A nanobody against a Nocardia primase/polymerase domain

The nanobody covers a surface made mostly of beta strands, with a few loop residues, where leucines and aromatic rings lie among charged side chains. This surface belongs to the target, a DNA primase/polymerase bifunctional N-terminal domain-containing protein from Nocardia.

Target sequence: MDVATIWTTRWSPSVWTGAMRLMIELGRQVCALDMPSGIGGTIESAARSKGWTVPVFEYRPGQWLMFATPDRPVAESERRDLRQAGVTALDTGTLELPMPGVNSPYWHRHLHSVRPVPSRSQLVTLVLSETTDSRPE

Starting nanobody: EVQLVESGGGVVQPGGSLRLSCAASGFTISSYYMAWYRQAAGIERELIASIFGEGLRIYVDSVKGRFTISRDNSENTMYLQMNSLRAEDTGLYYCARSESLDSPPRYWGQGTLVTVSS

Computed backbone of the complex, before any changes:
Amino acid sequence: MDVATIWTTRWSPSVWTGAMRLMIELGRQVCALDMPSGIGGTIESAARSKGWTVPVFEYRPGQWLMFATPDRPVAESERRDLRQAGVTALDTGTLELPMPGVNSPYWHRHLHSVRPVPSRSQLVTLVLSETTDSRPE
Amino acid sequence: EVQLVESGGGVVQPGGSLRLSCAASGFTISSYYMAWYRQAAGIERELIASIFGEGLRIYVDSVKGRFTISRDNSENTMYLQMNSLRAEDTGLYYCARSESLDSPPRYWGQGTLVTVSS
Repeated sequence: MDVATIWTTRWSPSVWTGAMRLMIELGRQVCALDMPSGIGGTIESAARSKGWTVPVFEYRPGQWLMFATPDRPVAESERRDLRQAGVTALDTGTLELPMPGVNSPYWHRHLHSVRPVPSRSQLVTLVLSETTDSRPE
Repeated sequence: EVQLVESGGGVVQPGGSLRLSCAASGFTISSYYMAWYRQAAGIERELIASIFGEGLRIYVDSVKGRFTISRDNSENTMYLQMNSLRAEDTGLYYCARSESLDSPPRYWGQGTLVTVSS
């Protein structure tokens, strides 16, 4: 089973293919966070240590989309804190992306057929814990 | 000087098609967040489609499957192909340069009028 089929199977009908591209309707079954790759790398590593898979698409150098499952609305205070860290929560709209797969250099991490994808609130918590200013002195 | 110039608007019957163009100057469009907005009478401008980076395109629900955003980097031009047009698609269509996916653009074109009527 190729990676695109894993997407369309796992998140039917919110994800489909058309014109050789992956279409992702955000909001019901899948959502995304937009962030710098430095933060993204840290978050992805933390998610993997918890046994999660986080699909990652780099839409321009140093800027990642990380995908999660929606569980509750992002609070306005959380949106503000995310924005201060350079992170944007994407909850609506339809994304059109290149097909995922082994020969897709912009897809850095792939959806796994059986590993859980974190909820949006779990990813938001990771982002805020990793980017919150902390001074032990 | 940043300039954005839209063209291609006109009058079309429901179910028809139009292709809008946005010629950009003063910057390289592939380096920035580019978007189409539309404004119907009495309504705030609404984002309808965006294009970023290495082929990420974003559409709002009302236009998904009917509109296609694209760009030609060699001509520094962004396009909006509009198919299956409906009366509610009538309005002024603006191209814009945004700083982020969810922030208001700082640079706008003049708008091109699309009228869908029988």

Binding has not been measured, and every structure and outcome here comes from a computer model. Numbering runs sequentially along each chain and follows no antibody scheme. Each mutant carries substitutions in the running best, initially the starting nanobody, and they are carried forward only when the mutant takes its place.

What follows from E to Y at position 54, Y to Q at position 59 and L to N at position 101? In CDR2, E54 hydrogen-bonds to target Y59 and Y106, and binder Y59 to target T94 and E96. In CDR3, L101 rests against target D34 and L90.

Prediction: The mutant is expected to have reduced affinity. The model cannot place it reliably, so no new contacts can be read and no single substitution can be blamed.

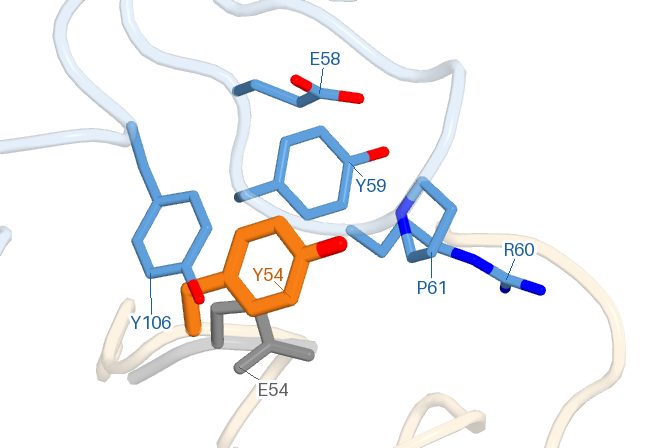
E to Y at position 54, with the old side chain gray, the new one orange and target residues, including Y59, R60 and Y106, blue. Only one of the repeated predictions is pictured each time, with dashes for its possible hydrogen bonds; the discussion ignores those that don't recur across predictions.

What happens with G to W at position 55, Y to N at position 59 and D to W at position 102? The backbone of G55 in CDR2 hydrogen-bonds to target R21, binder Y59 holds target T94 and E96, and D102 in CDR3 forms a salt bridge with target R83 and touches T88.

Prediction: Predicted binding is much weaker, with no dependable bound structure. Two bulky tryptophans may be hard to accommodate, or the tyrosine may be missed.

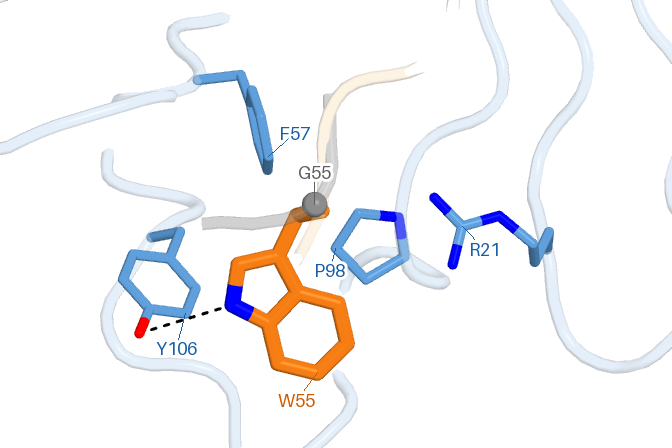
G to W at position 55, with target R21, F57, P98 and Y106.

How does the nanobody respond to Y to V at position 33 and R to Q at position 57? Y33 in CDR1 hydrogen-bonds to target Y59 and lies against R60. R57 in CDR2 sits near the like-charged target R21 and holds target E96 through a salt bridge and a backbone hydrogen bond.

Prediction: The pair is expected to reduce affinity sharply, and the binding geometry becomes uncertain. Neutral glutamine cannot keep the salt bridge, which may contribute.

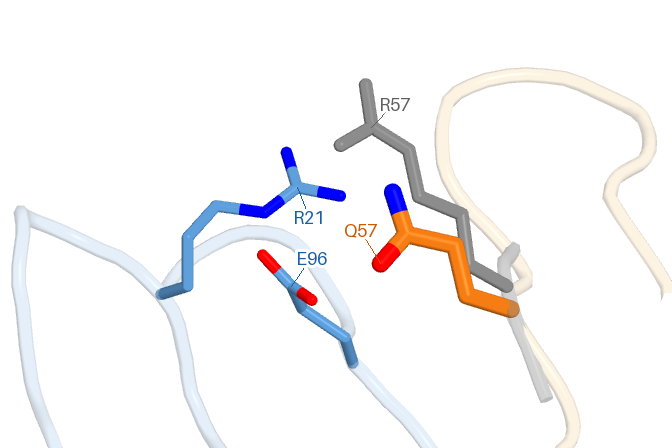
R to Q at position 57, with target R21 and E96.

What about E to L at position 54 with Y to L at position 59? The glutamate hydrogen-bonds to target Y59 and Y106, the tyrosine to target T94 and E96.

Prediction: Modelled binding is weaker, and no clear placement emerges. Leucine side chains cannot form hydrogen bonds, a possible cost at either position.

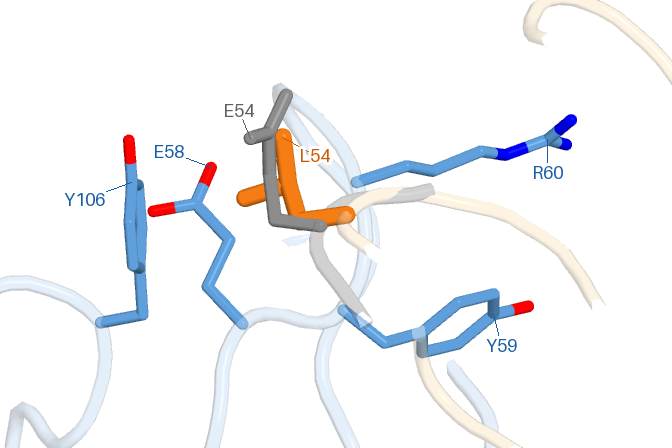
E to L at position 54, with target E58, Y59, R60 and Y106.

What comes of R to V at position 57 and Y to H at position 59? Both original side chains lie against target E96, one forming a salt bridge and the other a hydrogen bond.

Prediction: Expected affinity falls steeply. The model offers no trustworthy complex, perhaps because both partners of target E96 change at once.

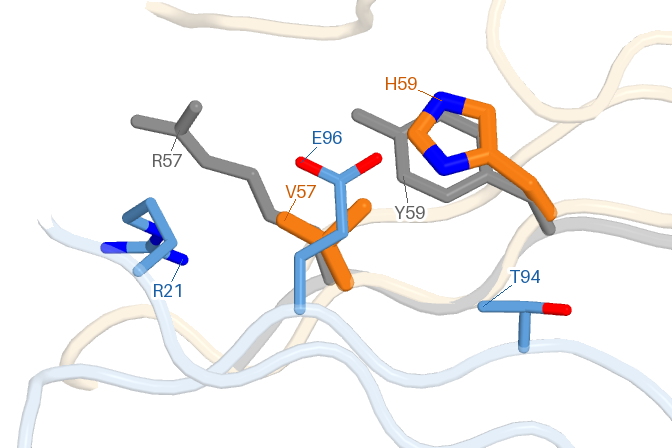
R to V at position 57 and Y to H at position 59, with target R21, T94 and E96.

How do G to K at position 55, L to M at position 101 and D to G at position 102 fare? G55 bonds to target R21, L101 touches target D34 and L90, and D102 meets target R83 and T88.

Prediction: Predicted binding is about the same, so the running best stays. K55 keeps the backbone bond and reaches target P98 and Y106, while M101 adds target Y59. G102 has no lasting contact, and binder E54 loses its packing against target Y59 and its bond to Y106. Gains and losses may cancel.

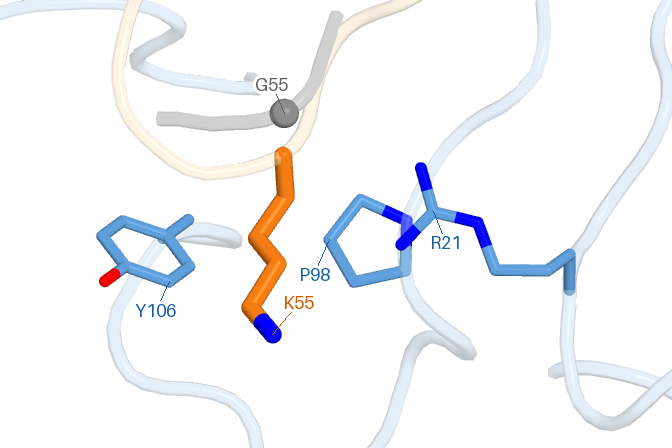
G to K at position 55, with target R21, P98 and Y106.

What is the effect of R to M at position 57 and I to T at position 58? R57 pairs with target E96, and its CDR2 neighbour I58 leans on target L95.

Prediction: Computed binding is far weaker, without a settled arrangement. Methionine lacks the charge and threonine offers less nonpolar surface, and either could matter.

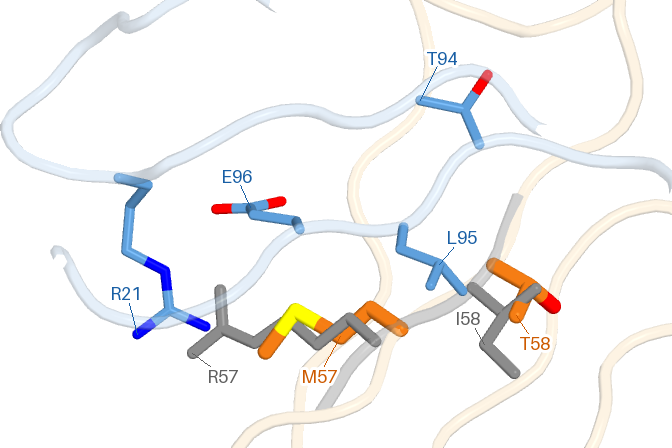
R to M at position 57 and I to T at position 58, with target R21, T94, L95 and E96.

What does R to L at position 57 do alone? The arginine lies near both the positive R21 and the negative E96 of the target.

Prediction: It is expected to reduce affinity greatly, and the nanobody cannot be placed with confidence. The salt bridge to target E96 probably outweighs any repulsion from R21.

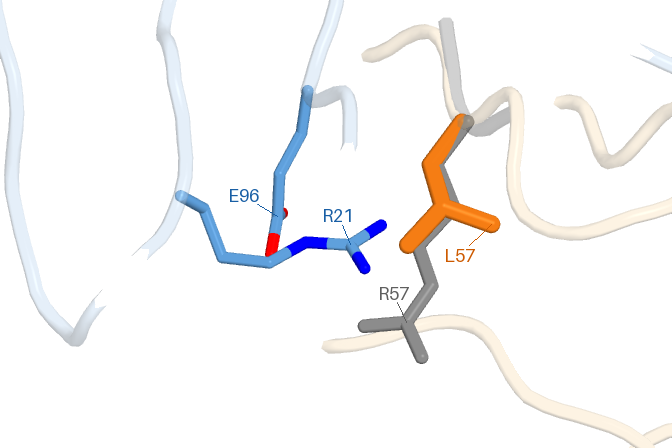
R to L at position 57, with target R21 and E96.

And G to L at position 53? This CDR2 glycine only grazes target Y59 and R60.

Prediction: Predicted binding is weaker, with no reliable contacts to explain why. The loop may need glycine's small size or backbone freedom.

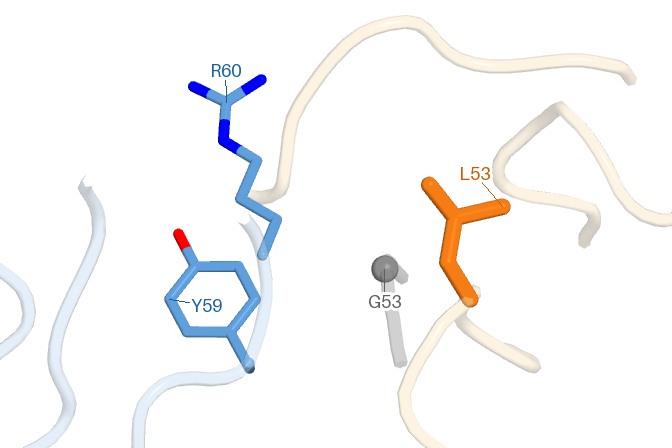
G to L at position 53, with target Y59 and R60.

What results from F to Y at position 52, G to K at position 53 and D to E at position 102? F52 in CDR2 rests on target Y59, G53 skims target Y59 and R60, and D102 contacts target R83 and T88.

Prediction: A large loss of affinity is expected, and the complex is poorly defined. Two substitutions are conservative, making the lost glycine a plausible but unproven cause.

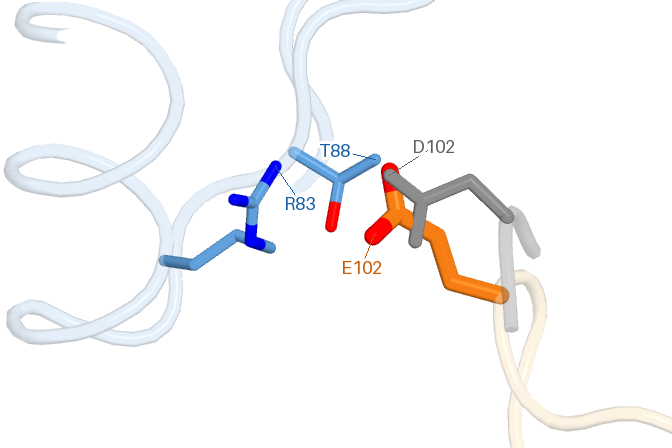
D to E at position 102, with target R83 and T88.

What does G to A at position 55 bring? The glycine holds target R21 through its backbone.

Prediction: Predicted binding is much stronger, and this mutant becomes the running best. A55 keeps that bond and nestles against target F57, P98 and Y106, probably filling a small nonpolar hollow. Binder E54 loses its hydrogen bonds to target Y59 and Y106, which suggests they are dispensable here.

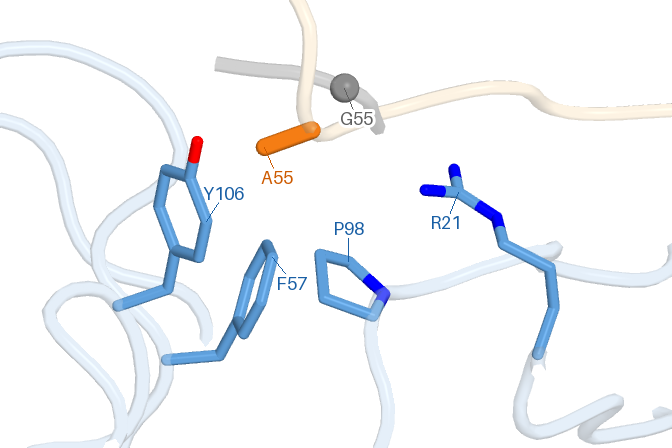
G to A at position 55, with target R21, F57, P98 and Y106.

How about F to V at position 52 with R to D at position 106? F52 now lies against target Y59 and R60, while binder R106 in CDR3 has no consistent partner on the target.

Prediction: The pair is expected to enhance affinity and joins the running best. V52 touches target Y59, D106 still has no stable contact, and binder L56 gains packing against target L65, L95 and L97. The smaller valine may let CDR2 settle closer, though the charge reversal could also contribute.

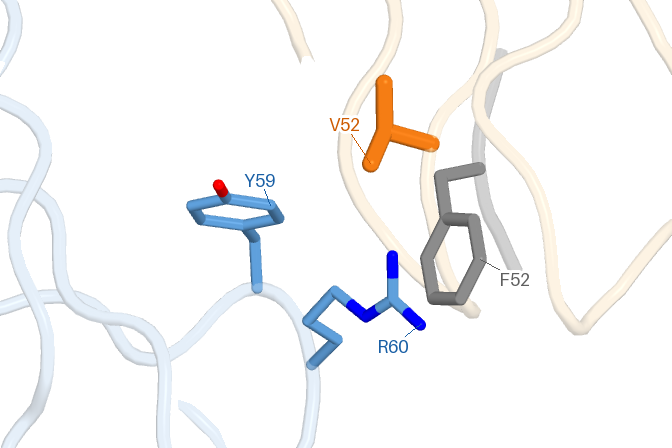
F to V at position 52, with target Y59 and R60.

What follows from V to Y at position 52, G to Y at position 53 and L to Y at position 56? V52 touches target Y59, G53 brushes target Y59 and R60, and L56 sits among target Y59, L65, L95 and L97.

Prediction: Modelled binding is far weaker, with no convincing placement. Three added rings probably crowd CDR2.

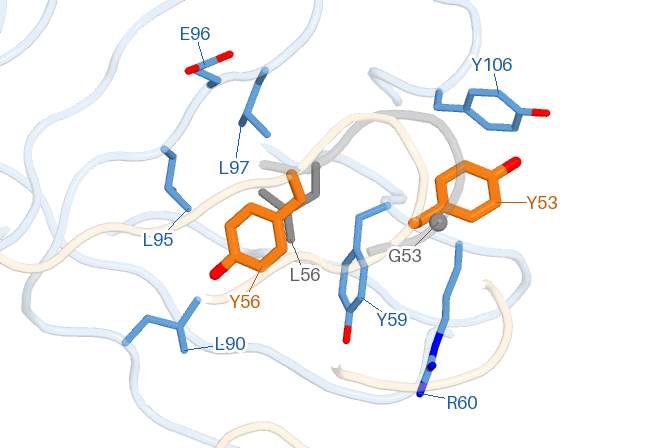
L to Y at position 56 and G to Y at position 53, with target residues including Y59, R60, L95 and L97.

What happens with R to Y at position 57? The arginine engages target E96 through both backbone and side chain.

Prediction: Expected affinity drops sharply. Y57 keeps the backbone bond and lies against target R21 and E96, but the salt bridge is gone. Binder L56 also loses target L65, and D102 its bridge to target R83. Packing apparently cannot replace the charge.

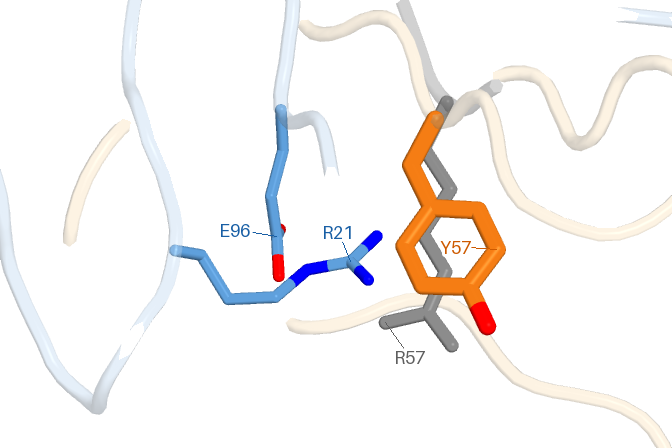
R to Y at position 57, with target R21 and E96.

How do I to M at position 58, L to F at position 101 and D to I at position 102 fare? I58 touches target L95, L101 target D34, and D102 target R83 and T88.

Prediction: Predicted binding is much weaker. M58 keeps target L95, F101 trades target D34 for L90, and I102 keeps target T88 without the salt bridge. Binder Y59 also stops packing against target E96. The new shapes may fit poorly, but their effects cannot be separated.

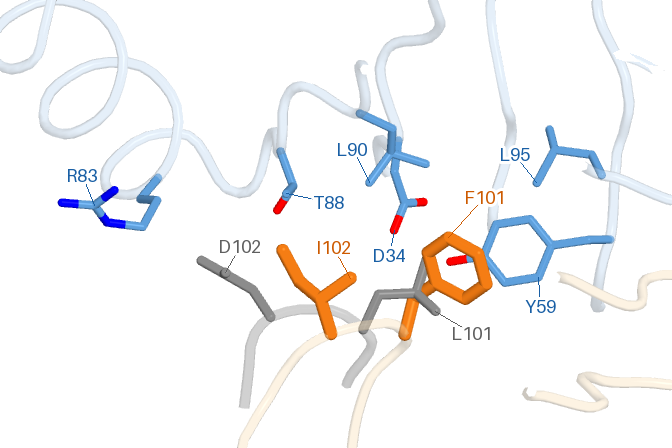
L to F at position 101 and D to I at position 102, with target residues including D34, R83, T88 and L90.

What does D to N at position 102 do by itself? The aspartate bridges to target R83 and touches T88.

Prediction: Expected affinity is essentially unchanged, and the running best keeps its aspartate. N102 still touches target T88, so the lost salt bridge seems to matter little.

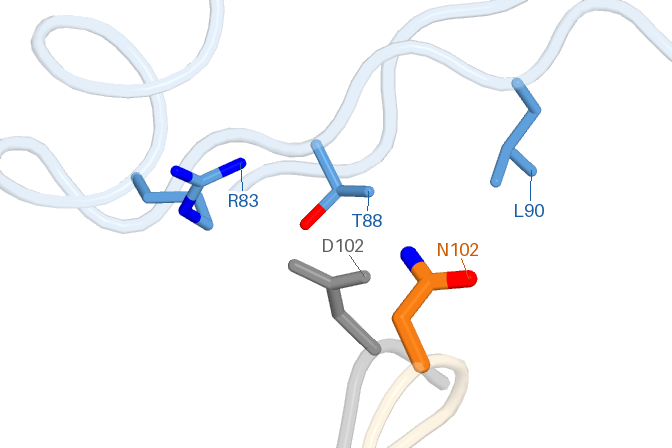
D to N at position 102, with target R83, T88 and L90.

What comes of Y to I at position 33, S to R at position 100 and L to R at position 101? Y33 contacts target Y59 and R60, S100 in CDR3 has no regular partner, and L101 rests on target D34.

Prediction: Predicted binding is stronger, making this the running best. R101 forms a salt bridge with target D34, hydrogen-bonds to T88 and touches L90. I33 keeps target R60, which R100 grazes and the backbone of binder E99 now bonds to, while L56 loses target L65. Matching the charge of target D34 is a likely reason, though no mutant isolates it.

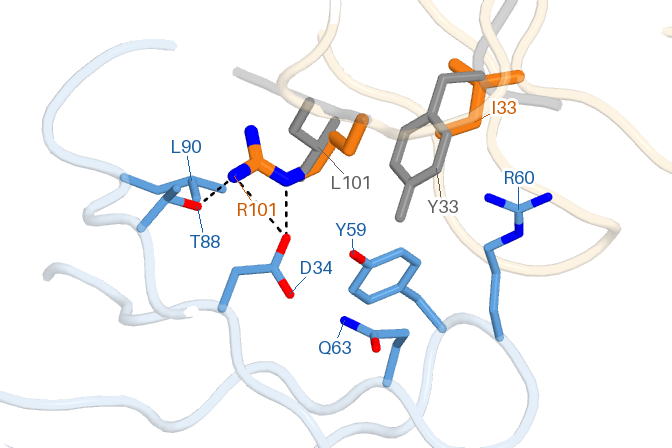
L to R at position 101 and Y to I at position 33, with target residues including D34, R60, T88 and L90.

What results from A to Y at position 55, R to V at position 57 and I to M at position 58? A55 contacts target R21, F57, P98 and Y106, R57 pairs with target E96, and I58 touches target L95.

Prediction: Together they are expected to reduce affinity greatly. Y55 adds a hydrogen bond to target Y106, M58 keeps target L95 and L56 regains target L65, but V57 makes no salt bridge. I33 also loses target R60, and R101 its packing against target D34 and its bond to T88. The missing arginine is the likeliest cause, given the single substitutions there.

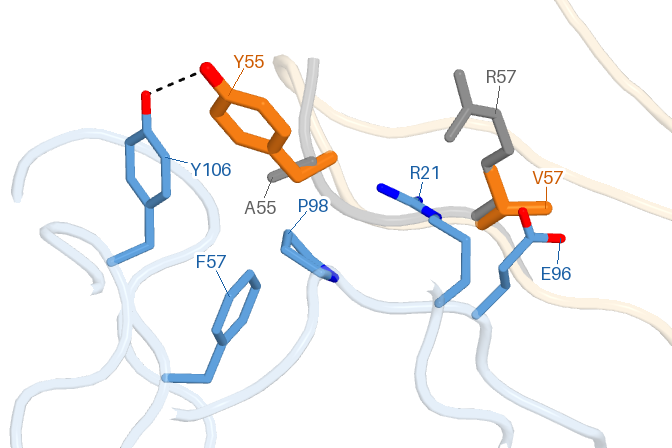
A to Y at position 55 and R to V at position 57, with target R21, F57, E96, P98 and Y106.

The best design overall carries I33, V52, A55, R100, R101 and D106. Its predicted binding is much stronger than the starting nanobody's, and its interface is modelled with confidence.

Final sequence: EVQLVESGGGVVQPGGSLRLSCAASGFTISSYIMAWYRQAAGIERELIASIVGEALRIYVDSVKGRFTISRDNSENTMYLQMNSLRAEDTGLYYCARSERRDSPPDYWGQGTLVTVSS

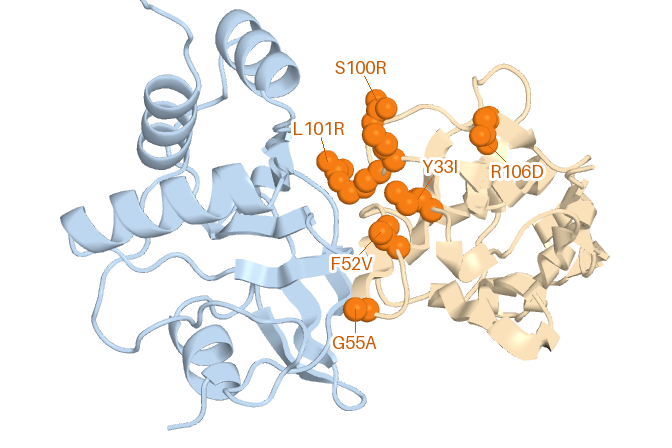
The whole final complex, with the target pale blue, the binder pale orange and side chains that differ from the start as orange spheres.

The predictions favor a binder whose CDR2 carries the interface, with positions 57 and 59 pairing backbone to backbone with target E96 and T94. The clearest preferences are arginine at 57, for the salt bridge to target E96, and alanine at 55, against target F57, P98 and Y106. Binder L56 and I58 supply nonpolar contact around target L95, and binder Y59 hydrogen-bonds to target E96, although none is varied alone. Framework K64, never varied, bridges to target E25.

With less certainty, the predictions favor compact nonpolar side chains at binder positions 33 and 52, near target Y59 and R60, and arginine at 101 facing target D34. The charge at 102 appears optional. They disfavor neutral replacements for binder R57, large side chains in place of G53, and several new aromatic rings at once in CDR2.